Designing a nanobody against the BRCT domain of a DNA ligase

The target is the BRCT domain of Acinetobacter baylyi DNA ligase: PTRQPLNGESWVVTGTLETMGRDEATQRLQALGARVSGSVSSKTKCVVAGEKAGSKLDKAEKLQIRVMNEQEFLAFLAQYSA

The starting binder is a nanobody of 126 residues: QVQLVESGGGSVQAGGSLRLSCAASGNTSILAAMGWFRQAPGKEREGVAALSIFIGKQYYADSVKGRFTVSLDNAKNTVYLQMNSLKPEDTALYYCAASNLGAFDRILRESRYAYWGQGTQVTVSA

The two are predicted to dock like this:
């Protein structure tokens, strides 16, 4: 099975998540092989946007970067849970 | 870029059914939502049905609930709109739309969608 399904991907977590802190979200993404960055760029694969995501969400829209909300993020993580 | 191509439109008598298809191509890995909008003559374009690609949750305008079903075939990057019990007021140009933004509130608001098809006509006669 793929142990590092997000290896080589840059992700951003922004805004306030209701079910976990940003540190936990970062750790979960890193455990799947992602690099979690503080800024959105053209290399960003996906943004996880909680409430009040602000300018990082705006930049993701401008750069046409995929964005998931927290409910979608939880469903995404669930596919890798044991 | 993402390209959307609609098909399946046509003419049908009231009470009939049609199934619309929308095939997405290009950089589809950035998509988070897909949906259907329609514009009747003299009216503003309105959201009809949409779904979140990640969770499969479906959203419908009140005017079509119970009659229309939106679905997605991820393997083919194709979204469908099954339209049953059609009424003359369903007559419109139907557009497929897609977004890189997830299912935030207002998934049926056209301002959330960056990618659009050219539209397919649906005509329902009495």

The site centres on a target loop, Q64 to N69, flanked by helical residues E61, Q71 and E72. The binder's CDR3 pairs its backbone with target V67, CDR1 hydrogen-bonds to target R66, and CDR2 gathers around target E72. Numbering is sequential along each chain, not an antibody scheme.

Every structure and change in binding here comes from computation, not measurement. Each candidate is compared with its parent, the best design so far.

Which binds more strongly, N100F/L101I or the parent? Neither; they are predicted to be equivalent. F100 gives up a hydrogen bond to the backbone of target I65 but gains packing against target E61, while binder Y115 loses its bond to target Q64. I101 keeps leucine's contacts. Gains and losses may cancel, and the parent stays.

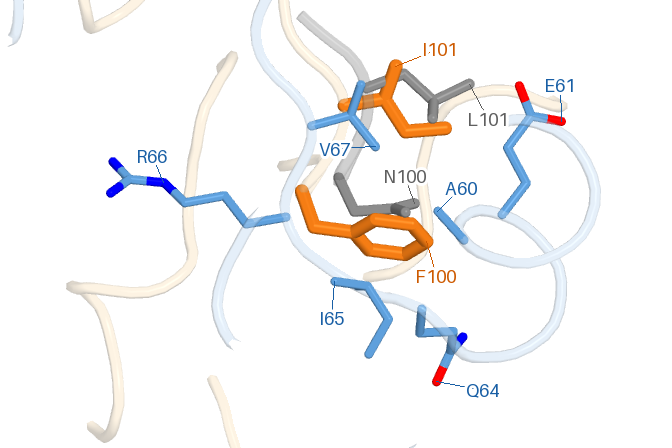
N100F/L101I near target E61, Q64, I65 and V67, with old side chains gray, new ones orange and target residues blue. Throughout, dashed lines are the polar contacts of just the one model drawn; the text counts only contacts that most of the models share.

Does L31R enhance binding? No, predicted binding is greatly diminished. Binder L31 bonds to target R66 through its backbone, which arginine could also do, yet the candidate cannot be placed reliably. The contacts leave this unexplained.

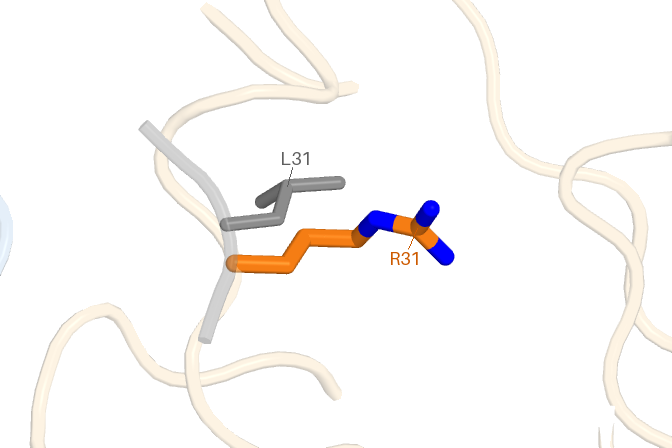
L31R, with no target residue close enough to draw.

Is A32E/Y115N likely to reinforce the interaction? No, it is predicted to undermine it severely, and no dependable pose emerges. In the parent, A32 grazes target R66 and V67, and Y115 packs against and bonds to target Q64. Glutamate may be too large, or asparagine too short; we cannot separate the two.

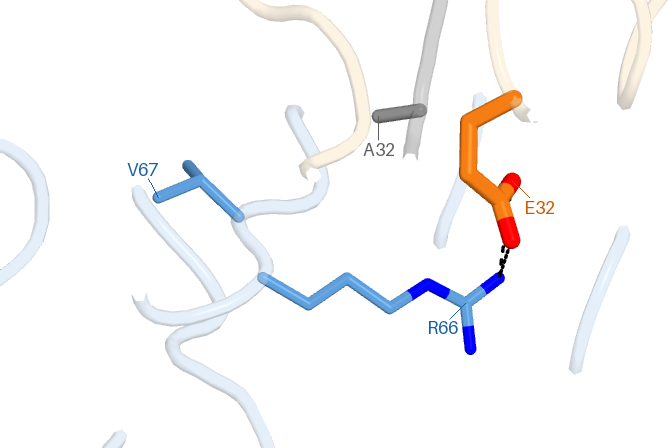
A32E beside target R66 and V67.

If the binder carried S29N, would it bind more strongly? No, modelled binding stays about the same. A backbone hydrogen bond to target R66 gives way to glancing contact with target K45 and R66, suggesting that this bond is dispensable. Serine stays.

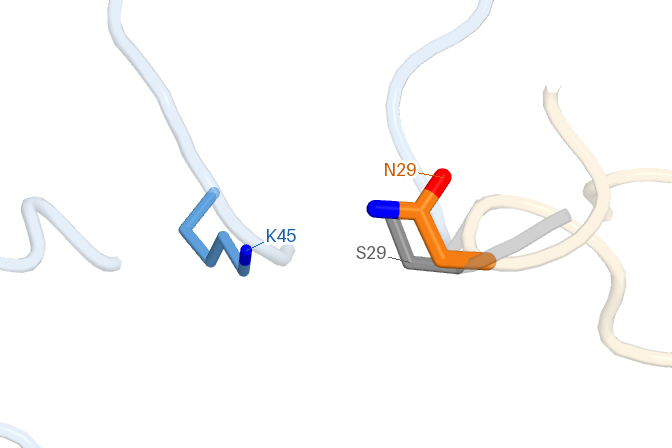
S29N beside target K45.

Rank R112K against the parent: which binds more strongly? The candidate is predicted to be stronger and becomes the parent. Binder R112 only brushes target E61, and K112, equally positive, has no steady target contact in this model, so the contacts do not account for the gain.

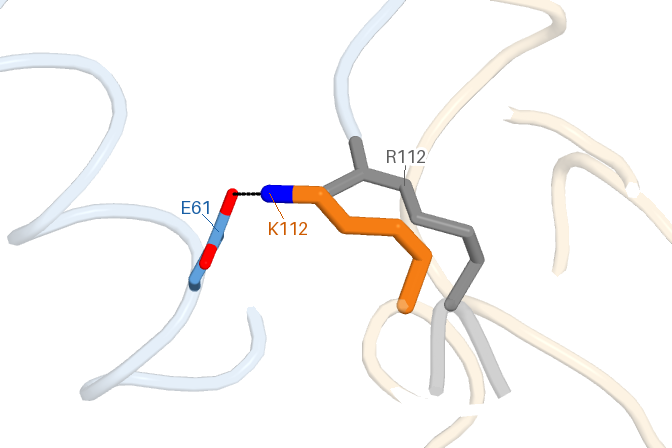
R112K beside target E61.

Is binding enhanced by N100T? Yes, computed binding is enhanced, and the mutation is carried forward. Like asparagine, T100 packs against target Q64, bonds to the backbone of target I65 and pairs with target V67, though it no longer packs against I65. Perhaps the more compact, less flexible side chain makes the same bond at lower cost.

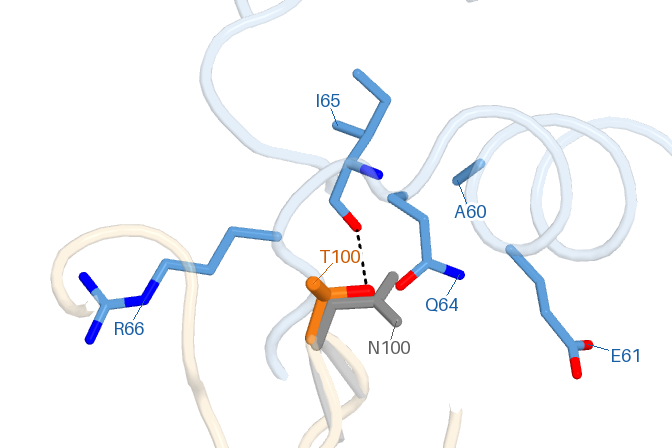
N100T near target E61, Q64 and I65.

Should we expect G102Y to reinforce the interaction? No, the prediction is a large loss, with no trustworthy placement. Binder G102 lies backbone to backbone with target V67, an approach that probably leaves no room for a ring.

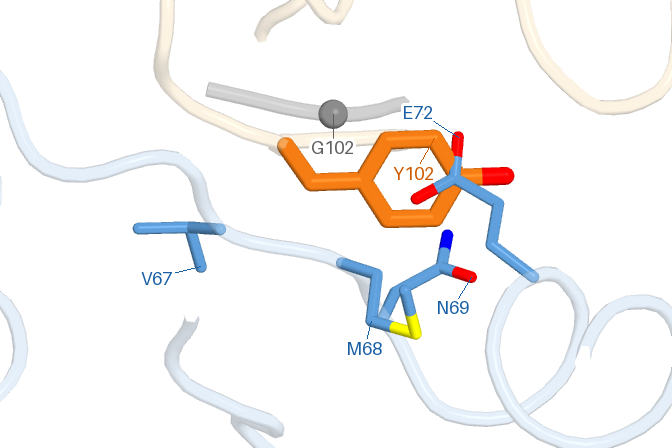
G102Y laid onto the parent's pose, near target V67, M68, N69 and E72.

Would T100I strengthen binding? No, it is predicted to weaken it sharply, leaving the pose uncertain. Isoleucine lacks the hydroxyl that can bond to target I65. Yet F100 lacks that bond too and is tolerated alongside L101I, so the trouble may be losing it without an aromatic ring's compensating packing.

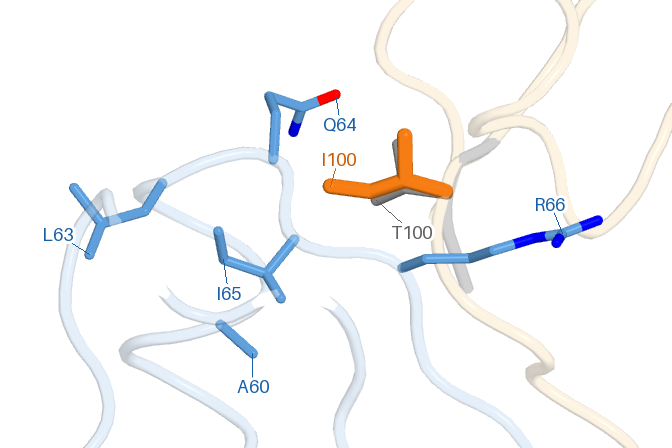
T100I laid onto the parent's pose, near target Q64, I65 and R66.

Between L31W/L101I and the parent, which binds more strongly? The parent, by prediction. W31 keeps the backbone bond to target R66, and I101 still rests against target E61 and V67. The contacts offer no explanation, and neither mutation is tested alone.

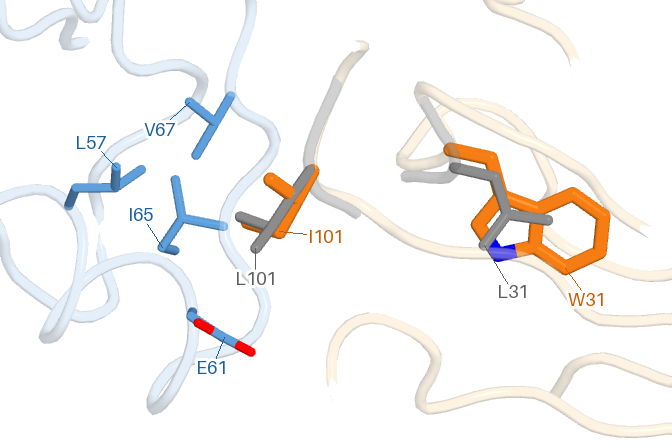
L31W/L101I with target L57, E61, I65 and V67.

Does I30F enhance binding? No, modelled binding is much diminished. Binder I30 skims target Q64 and R66, whereas F30 leans on target K45, and binder L31 loses its backbone bond to R66. The ring may pull CDR1 out of position.

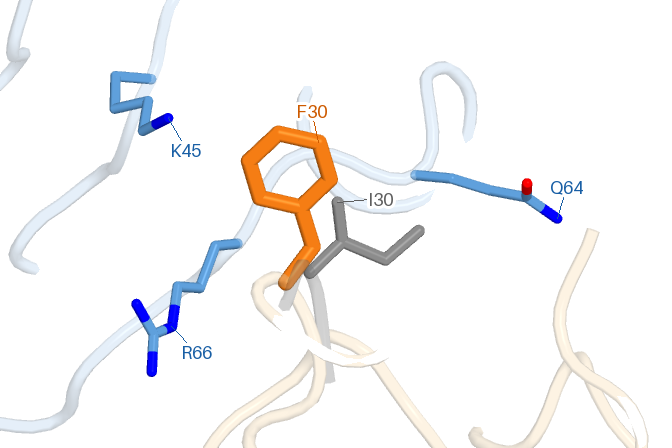
I30F near target K45, Q64 and R66.

Is the interaction likely to be reinforced by F54H? No, it is predicted to be badly undermined, with no convincing pose. Binder F54 lies against target R66, M68 and E72. A smaller, more polar ring probably suits the methionine and the carbon stems of those charged residues poorly.

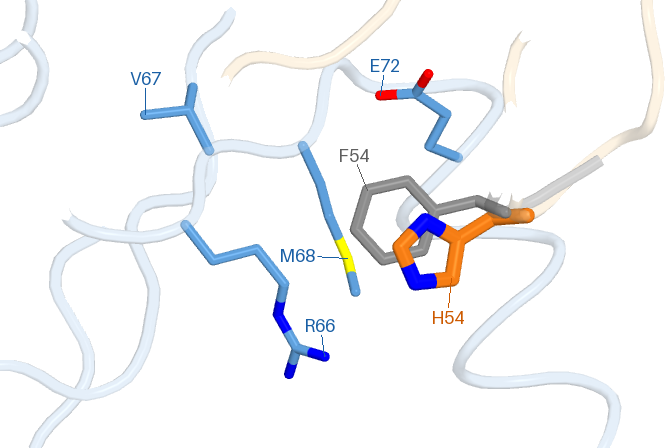
F54H near target R66, M68 and E72.

With F104W, would binding get stronger? No, it is expected to weaken instead. Both rings pack against target A49, V67 and N69, so the larger one gains no partner and may simply fit less well.

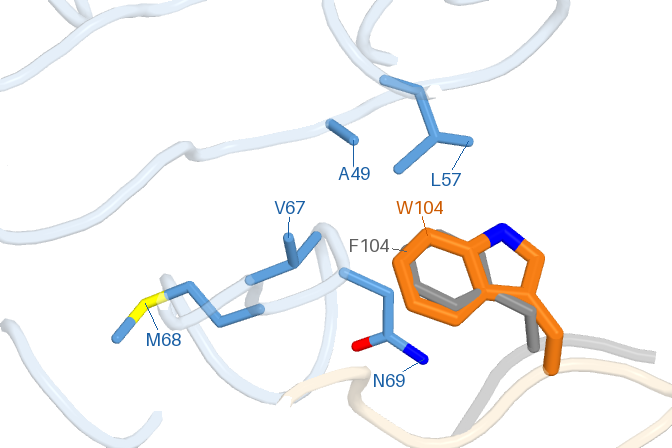
F104W near target A49, V67 and N69.

Set I55T/R106G against the parent: which binds more strongly? The candidate is computed to be stronger, and both mutations pass into the new parent. Binder I55 packs against target Q71 and E72, and T55 only against E72. Neither residue at binder position 106 contacts the target steadily. Threonine may suit this polar patch, or glycine may relax CDR3, but neither can take the credit alone.

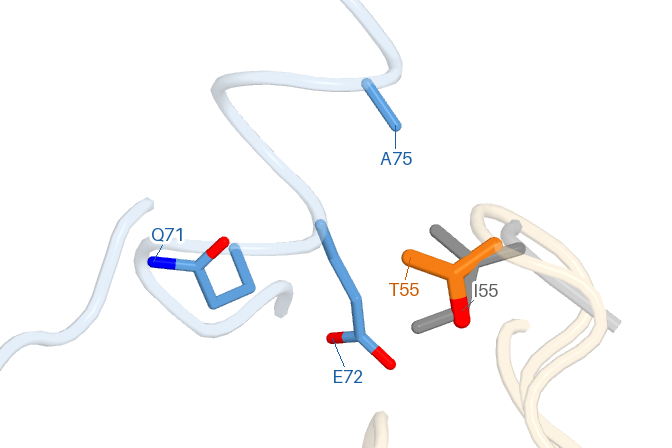
I55T near target Q71, E72 and A75.

Is binding enhanced by S29N/F54Y? No, predicted binding falls steeply. N29 keeps its backbone bond to target R66, Y54 retains its packing and adds a bond to R66, and binder T55 now reaches target Q71. However, binder L31 loses its bond to R66. Since S29N alone is neutral in an earlier parent, we may suspect that the tyrosine hydroxyl diverts R66, though F54Y is not isolated.

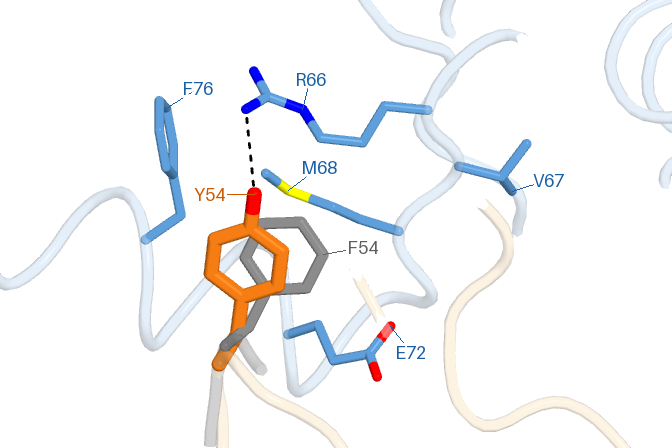
F54Y near target R66, M68, E72 and F76.

Is I30Y likely to reinforce the interaction? No, it is modelled as far weaker. Like F30, Y30 trades light contact with target Q64 and R66 for packing against target K45, and the bond from binder L31 to R66 disappears again. The repetition suggests that this bond matters.

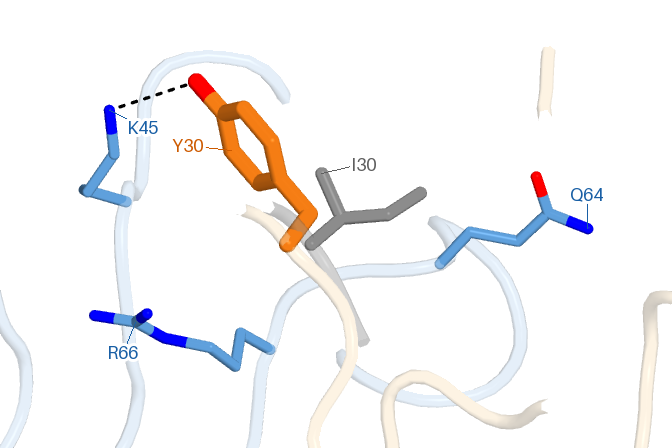
I30Y near target K45, Q64 and R66.

If the binder carried G102V, would it hold more tightly? No, predicted binding is far weaker, and no reliable pose is found. Valine is much smaller than tyrosine, so the backbone pairing with target V67 may need glycine's lack of a side chain.

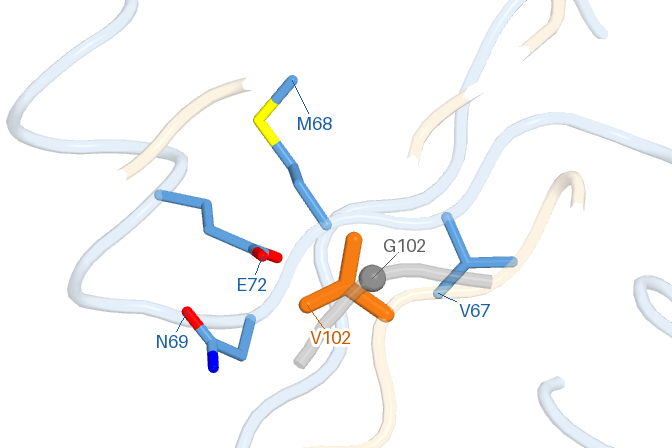
G102V laid onto the parent's pose, near target V67, M68, N69 and E72.

Which binds more strongly, F104Y or the parent? The prediction favors the parent. F104 packs against target A49, V67, M68 and N69; Y104 keeps only V67 and picks up target L57, while binder Y115 loses its bond to target Q64. As with tryptophan, the added bulk may unseat the ring.

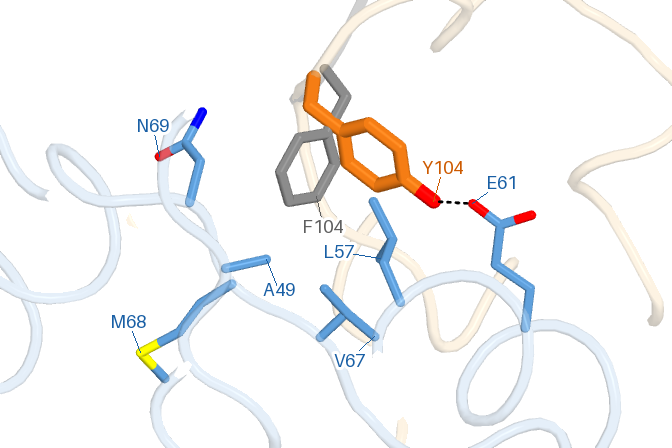
F104Y near target A49, L57, V67, M68 and N69.

The best design carries I55T/N100T/R106G/R112K and is predicted to bind far better than the start: QVQLVESGGGSVQAGGSLRLSCAASGNTSILAAMGWFRQAPGKEREGVAALSIFTGKQYYADSVKGRFTVSLDNAKNTVYLQMNSLKPEDTALYYCAASTLGAFDGILRESKYAYWGQGTQVTVSA

Its interface is modelled with confidence and includes a salt bridge from binder K112 to target E61, which is not seen when that mutation first enters.

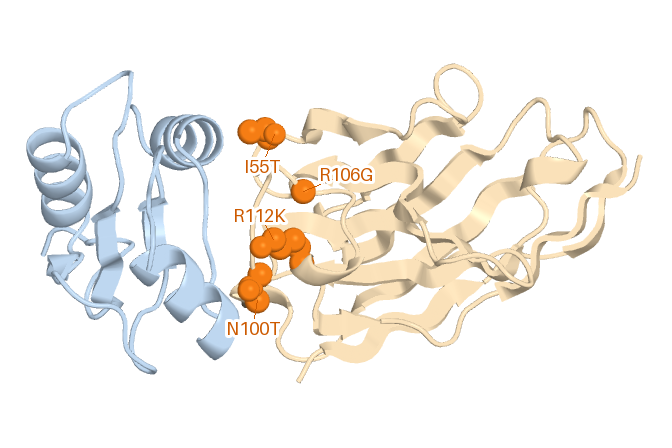
The final complex, with the target pale blue, the binder pale orange and the side chains of I55T/N100T/R106G/R112K as orange spheres.

What, then, does this target want? The predictions favor a CDR3 whose backbone pairs with target V67 through binder positions 100 and 102, with compact, hydrogen-bonding threonine at the first and glycine at the second. They favor phenylalanine at binder 54, against target R66, M68 and E72, and at binder 104, against target A49, V67, M68 and N69. Around this core, binder L101 packs against target E61 and V67, binder S52 and A103 bond to target E72, and binder Y115 bonds to target Q64. Lysine is preferred at binder 112, and T55 and G106 are favored as a pair.

In the binder, the predictions argue against bulk at 102, isoleucine at 100, arginine at 31, and exchanging either phenylalanine for a larger or more polar ring. They also disfavor aromatic residues at 30: every candidate seen to lose the bond from the binder's L31 backbone to target R66 is predicted to bind far more weakly, even as it gains other contacts.